Binder design against a bacterial DUF4440 domain-containing protein

The surface that the binder covers on this bacterial DUF4440 domain-containing protein is made of a helix, short stretches of strand and the loops beside them. It mixes hydrophobic side chains with charged and polar ones. All structures and outcomes here come from computational prediction, and none has been tested experimentally.

Target sequence: MKKIILLFTVVLGIAAGTHAQTKDEADVAAAVEKMRLAMISANKADLENIASDNLTYGHSSGKLQNKAEFVDAFISKASVFVTITLTDQTIKITGTTAIVRHKLNAETADGGKPGTVNLGIMLVFVKQHGAWKLLARQAYKLPV

Starting design, an 88-residue minibinder: MSREEKVEELAEAVFEFVKKYGGDEEKLKEVVSIAANNEREIFYAVLRRIKNFKEDEETYLTILRILLRKMSEEKLEELAEKLEELLD

Structure prediction before any mutation:
Amino acid sequence: MKKIILLFTVVLGIAAGTHAQTKDEADVAAAVEKMRLAMISANKADLENIASDNLTYGHSSGKLQNKAEFVDAFISKASVFVTITLTDQTIKITGTTAIVRHKLNAETADGGKPGTVNLGIMLVFVKQHGAWKLLARQAYKLPV
Amino acid sequence: MSREEKVEELAEAVFEFVKKYGGDEEKLKEVVSIAANNEREIFYAVLRRIKNFKEDEETYLTILRILLRKMSEEKLEELAEKLEELLD
């Protein structure tokens, strides 16, 4: 009798957890889209809104930026994304933490010079006051 | 006229349009509505970014050339007609 009760409890817990994680996945995907558009628009308020105050933003070169440096790179036009295409996106959620991975293809105009980039990206989002904020981004070079 | 010459002329026309009418949301929406669906949000975001063009003009023209090169010939012609209407 205890085995039957335990199995019933596990099934209900799994179903409830799956539903909650599906909503959180949609909310994280929406936060990723807001980040993509903010990086293209280079709007200061939008860039600040998508990021946690504790952001670490890593480039494939190994350069690290805090939140203010991340925002300033776009405002100064040291970083300019014209288009950003995200593919192969995965979202894994554990409580109030989300790990997102995708491939990024972008057309750039850093310092007014046209360019392209193709990178692997890992993002960490944390849920803060009901909103998913970017806590970490690491770009890395894809294998040739 | 070559396609690249059309793109360059349209980039300058779009830049002039934003210079004159960047604060007019209805006119911005009319121009953006011609962009491809998957580029519409990007095009609008870029157009709203143009605030000080003196020292940044070439950067914004580079951005516009990249976006316009992605449009079909039909959409480039449609944009040219809309800009003539709005800039008269």

At the start, the binder's helix 3 lies against target I40 and S41, and the following loop reaches target K77. Helix 4 covers target V80, V82, T83, E107, G112 and P114. Each round swaps one or more binder residues in the baseline, the best design so far, and is judged against it.

Round 1. E41→Q changes a helix 3 glutamate that only grazes target L37. The swap is predicted to improve binding and enters the baseline. Q41 rests against L37, and binder A45, R48 and R49 gain contacts with target I40, D46 and V80, respectively. A neutral amide probably sits more easily than a carboxylate beside a leucine and the target's acidic E33.

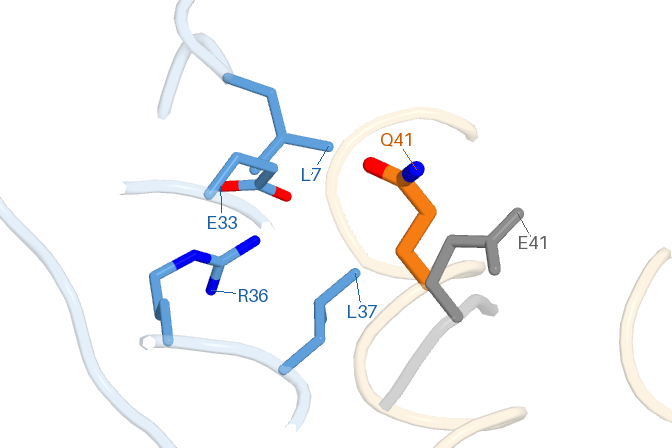
E41→Q near target E33, R36 and L37, with the old side chain in gray, the new one in orange and target residues in blue. In every panel, a dashed line is a polar contact in that particular model; the description keeps to bonds found in a majority of the models.

Round 2. I42→T replaces a helix 3 isoleucine lying against target R36 and I40. Predicted binding improves greatly, and the swap is kept. T42 hydrogen-bonds to R36 and touches target T83. Threonine keeps the branched shape but is smaller and carries a hydroxyl, which seems to suit these polar neighbours.

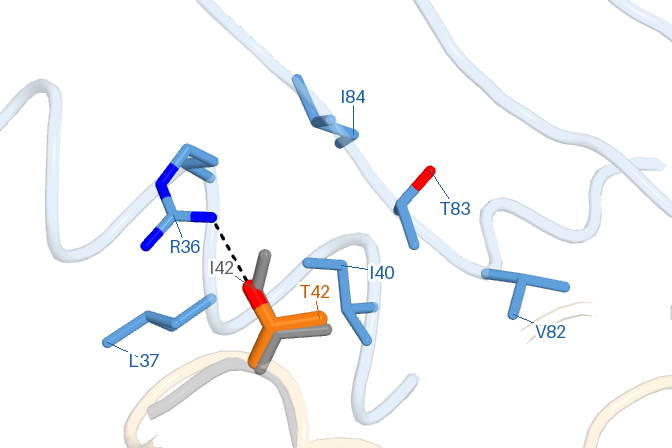
I42→T with target R36, I40 and T83.

Round 3. R40→Q alters a helix 3 residue with no lasting target contact. Predicted binding is essentially unchanged, so the baseline stays. Q40 makes no steady contact either, which suggests that this position contributes little to the interface.

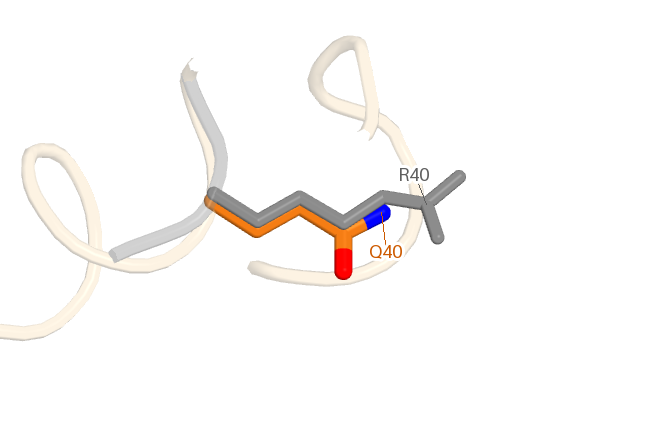
R40→Q, with no target residue near enough to be drawn.

Round 4. R48→M, T62→D and I66→V come together. In helix 3, R48 touches target N43 and forms a salt bridge with target D46. In helix 4, T62 and I66 both lean on target P114, and I66 also meets V82 and E107. The set is predicted to impair binding severely and is dropped. M48 has no steady partner, D62 only brushes target G112, and V66 keeps the same partners, while binder E55 gains a salt bridge with target K77. Poorer packing around P114 may be responsible, but no swap can be singled out.

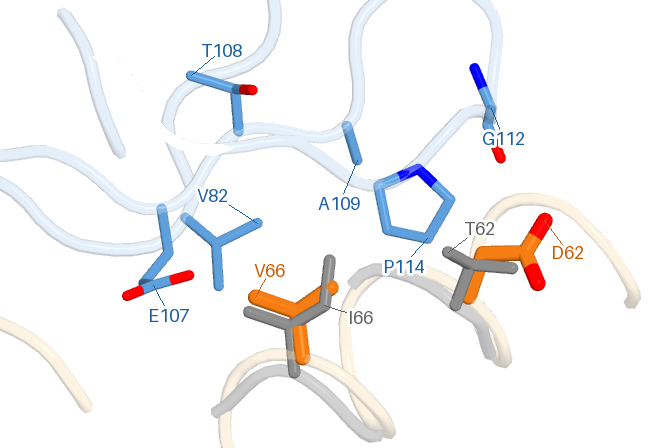
I66→V and T62→D with target V82, E107, G112 and P114.

Round 5. R40→Q returns alongside R48→L and the loop swap K54→D. Of the old residues, only R48 has steady target partners, N43 and D46. The trio is predicted to improve binding, and all three join the baseline. Q40 remains free and L48 barely reaches target S41, but D54 forms a salt bridge with target K77. Binder D56 also gains contact with K77, and binder V46 with target V82. Reversing the charge near a lysine is a plausible source of the gain, though this round does not isolate it.

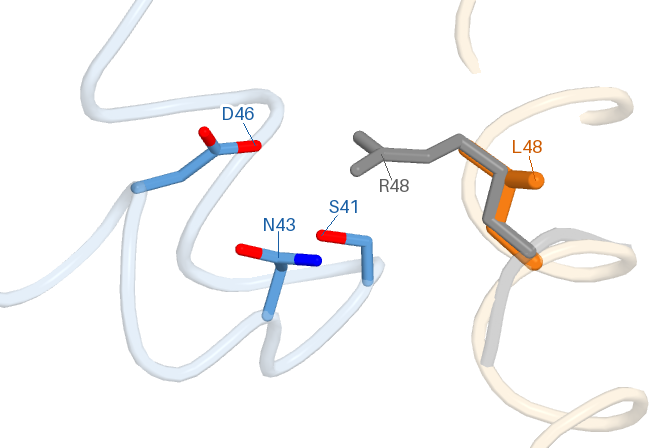
R48→L with target S41, N43 and D46.

Round 6. D56→E lengthens a loop aspartate that rests on target K77. Binding is predicted to suffer, and D56 stays. E56 hardly touches the lysine, and binder V46 loses target V82. Since the charge is the same, the shorter side chain probably just fits better.

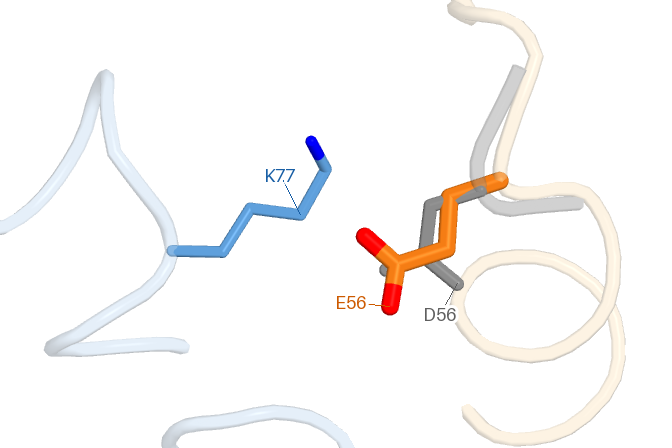
D56→E beside target K77.

Round 7. D54→Q replaces the loop residue that pairs with target K77. The swap is predicted to impair binding and is discarded. Q54 finds no steady partner, and the contacts of binder D56 with K77 and binder V46 with target V82 also disappear. The aspartate's salt bridge may help hold the loop in place.

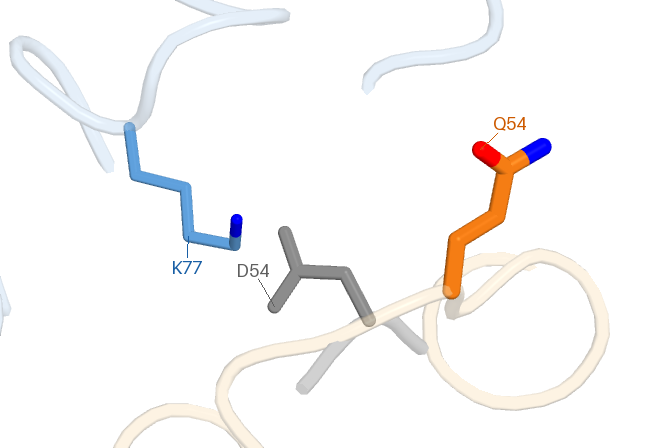
D54→Q beside target K77.

Round 8. Q41→L in helix 3 is combined with I66→A and L67→E in helix 4. Q41 touches target L37, I66 sits against target V82, E107 and P114, and L67 skims target V82 and T83. Predicted binding falls sharply, leaving the baseline as it is. The model cannot place this variant reliably, so its contacts are unknown. Losing hydrophobic bulk and adding a charge near V82 could be costly, but the three effects cannot be separated.

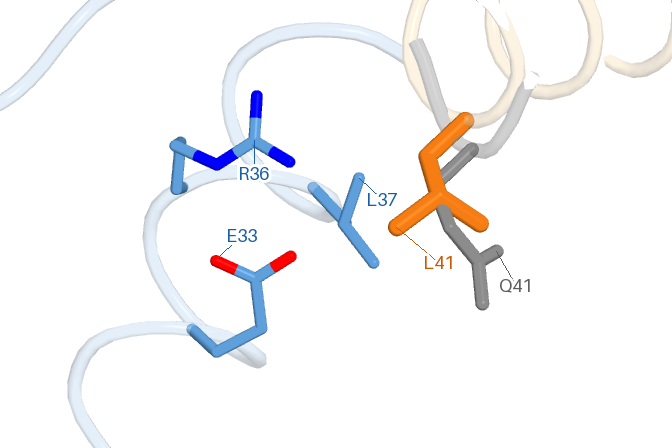
Q41→L near target E33, R36 and L37, with the variant overlaid on the earlier design's pose.

Round 9. T42→I puts the original residue back where threonine hydrogen-bonds to target R36 and touches T83. This is predicted to impair binding greatly, so T42 remains. I42 contacts target I40 and T83 but cannot make the hydrogen bond. The same preference now appears in two backgrounds, supporting the idea that the hydroxyl is worth more here than hydrophobic bulk.

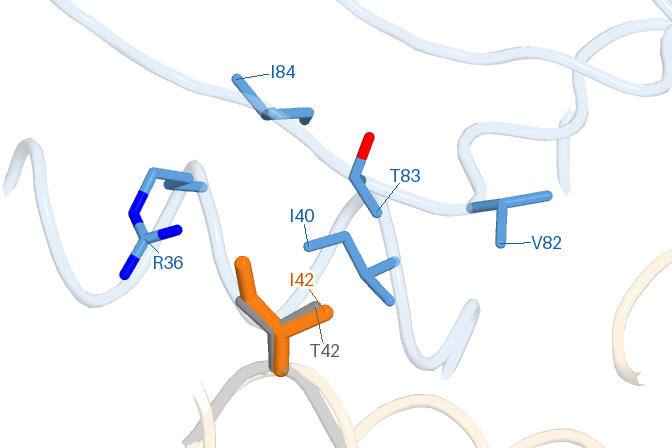
T42→I with target R36, I40 and T83.

Round 10. I63→V trims a helix 4 residue that spans target V80 and V82. The prediction is for weaker binding, and the swap is not kept. V63 reaches only V82, and binder V46 loses its own contact with that valine. One carbon fewer appears to leave this hydrophobic patch underfilled.

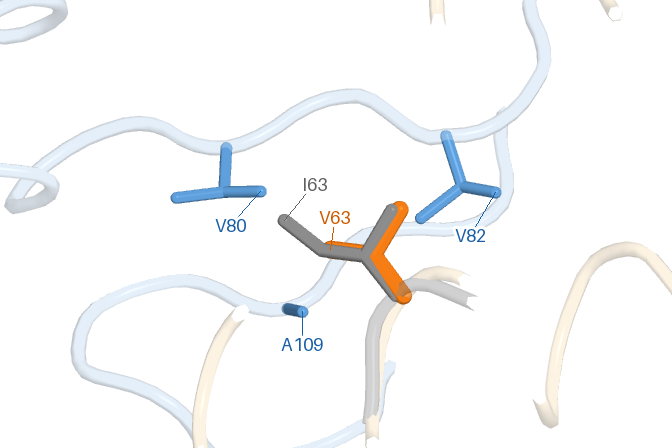
I63→V with target V80, V82 and A109.

Round 11. V46→Y enlarges a helix 3 residue resting on target V82. It is predicted to impair binding badly and is set aside. Y46 lies against target I40 and V82 and hydrogen-bonds to their backbones and that of F81. However, binder T42 loses target T83, A45 loses target I40 and R49 loses target V80. The ring may displace helix 3, at a cost that its new bonds do not repay.

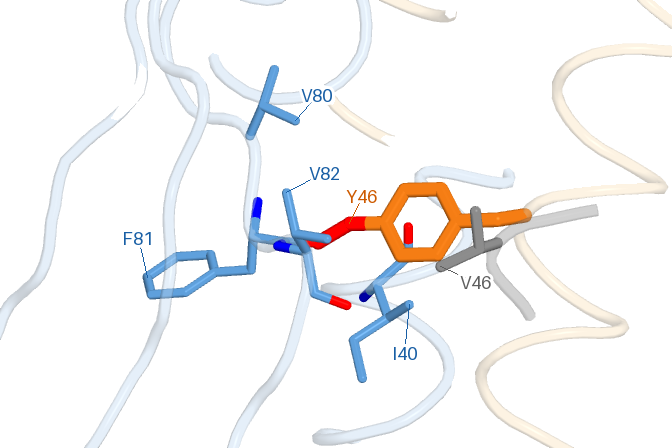
V46→Y with target I40, V80, F81 and V82.

Round 12. Q41→R in helix 3 accompanies Y60→Q and I63→M in helix 4. Q41 touches target L37, Y60 lies on target K77, and I63 covers target V80 and V82. Together they are predicted to impair binding, and none is retained. R41 keeps L37 and forms a salt bridge with target E33, but comes close to the like charge of target R36. Q60 has no steady contact, M63 keeps both valines, and binder D54 loses its bridge to K77. Charge repulsion or a looser hold on K77 could each contribute.

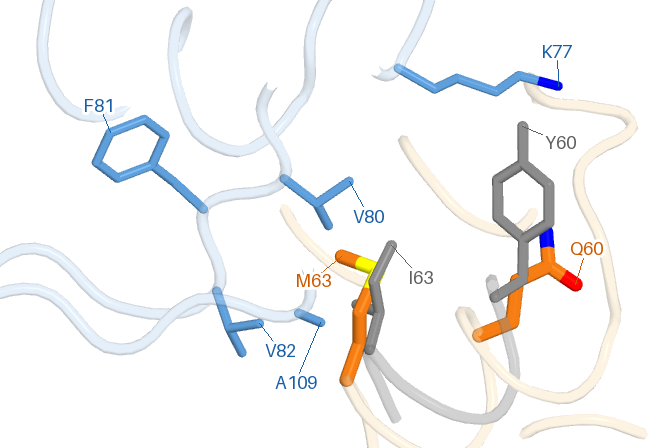
I63→M and Y60→Q with target K77, V80 and V82.

Round 13. D56→Y places an aromatic ring where the loop aspartate meets target K77. A large loss of binding is predicted, so the baseline holds. Y56 still touches K77, but binder D54 and T59 both lose hold of it. As with glutamate, a larger residue seems to fit poorly, and this one also removes a complementary charge.

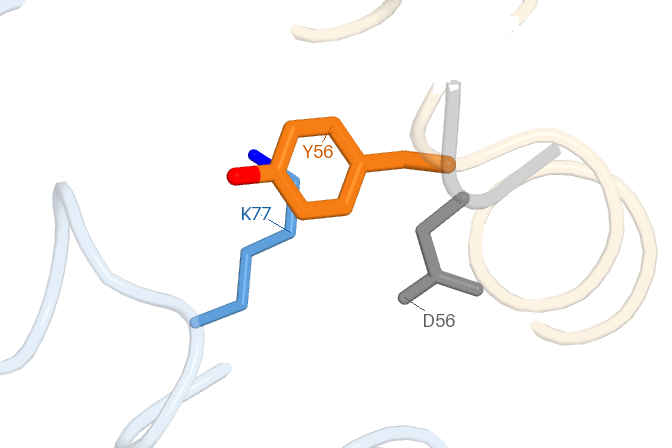
D56→Y beside target K77.

Round 14. A45→F changes a helix 3 alanine that sits against target I40. Binding is predicted to be much weaker, and alanine stays. F45 spreads over target L37, I40 and S41, while binder V46 loses target V82. Despite the wider contact, the ring probably keeps the two helices from approaching closely.

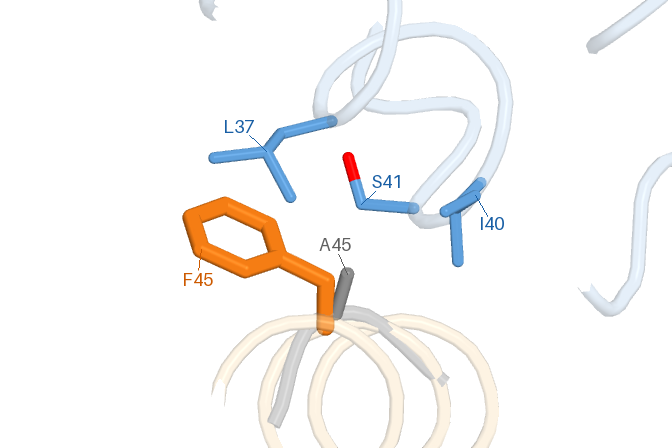
A45→F with target L37, I40 and S41.

Round 15. I66→R replaces the helix 4 isoleucine lodged among target V82, E107 and P114. The swap is predicted to impair binding severely and is abandoned. No dependable bound arrangement emerges, so there are no new contacts to read. Arginine could in principle pair with E107, but the valine and proline likely call for a hydrophobic partner.

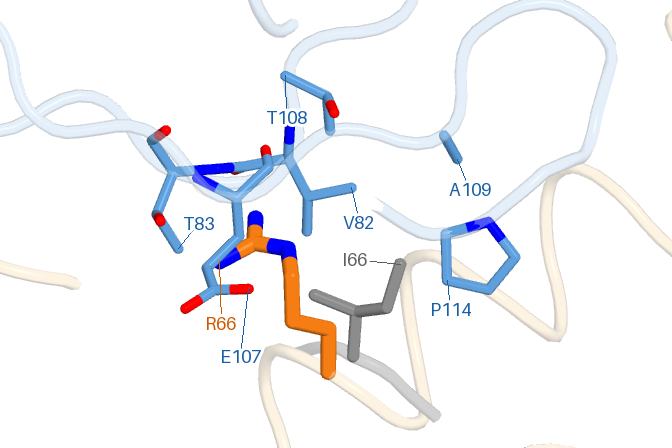
I66→R near target V82, E107 and P114, with the variant overlaid on the earlier design's pose.

Round 16. A45→V, D54→W and T59→Y each add bulk. A45 touches target I40, D54 pairs with target K77, and helix 4's T59 meets K77 and target G112. Predicted binding drops steeply, and the baseline is unchanged. V45 contacts target L37, I40 and S41, W54 has no steady partner, and Y59 trades G112 for target V80. Binder R49 loses target V80 and its hydrogen bond to the F74 backbone. Crowding and the missing salt bridge would fit earlier rounds, but their shares are unknown.

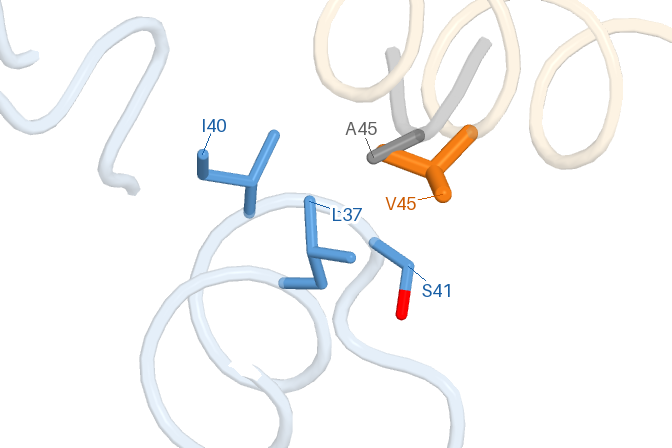
A45→V with target L37, I40 and S41.

Round 17. D54→E adds one carbon to the loop residue that bridges to target K77. It is predicted to impair binding and is left out. E54 makes no steady contact, and binder D56 loses K77 as well. Negative charge alone is apparently not enough, and the bridge seems to depend on aspartate's shorter reach.

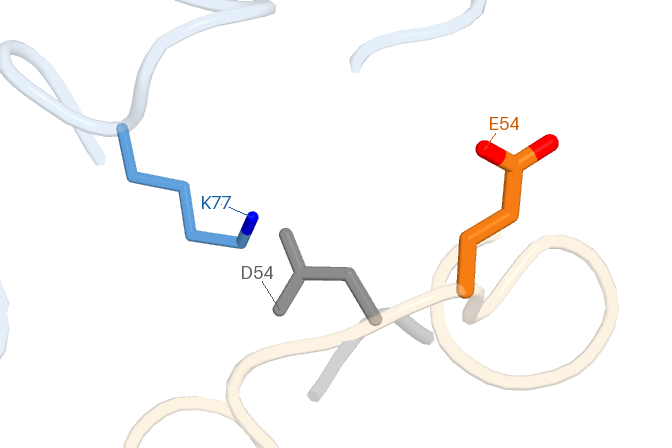
D54→E beside target K77.

The best design overall comes from round 5 and carries R40→Q, E41→Q, I42→T, R48→L and K54→D. It is predicted to bind far better than the starting design, and its interface is modelled with confidence.

Final design: MSREEKVEELAEAVFEFVKKYGGDEEKLKEVVSIAANNEQQTFYAVLLRIKNFDEDEETYLTILRILLRKMSEEKLEELAEKLEELLD

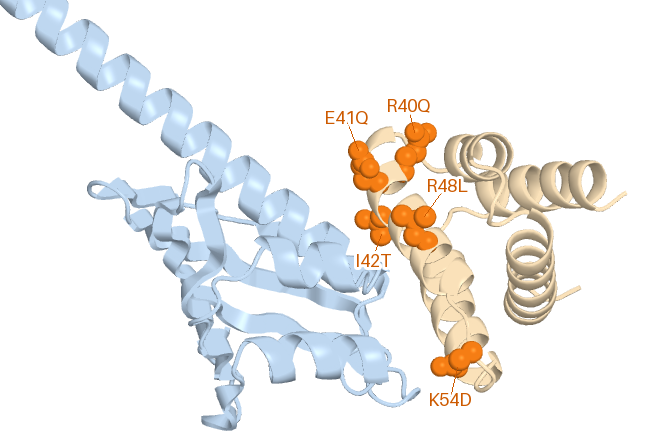
The whole final complex, with the target in pale blue, the binder in pale orange and the side chains that differ from the start as orange spheres.

Along the target's helix, the predictions favor compact or neutral polar side chains: threonine at binder position 42 to hydrogen-bond with target R36, glutamine at 41 against target L37, and alanine at 45 against target I40. Binder position 40 accepts arginine or glutamine. Binder R49, never swapped, hydrogen-bonds to the backbone of target F74 and S79.

The target's V80, V82 and P114 form a hydrophobic patch where the predictions favor branched aliphatic partners, namely valine at binder position 46 and isoleucine at 63 and 66. At its edge, binder T62 touches P114 and binder K70 pairs with target E107, though neither is tested alone. Around target K77, they favor short acidic side chains, with aspartate at both 54 and 56, flanked by binder T59 and Y60.

The predictions argue against aromatic rings at binder positions 45, 46 and 56, glutamate in place of either loop aspartate, isoleucine at 42, valine at 63 and arginine at 66. On this surface, a side chain that makes more contacts can still lower predicted binding, apparently by disturbing the fit of its neighbours.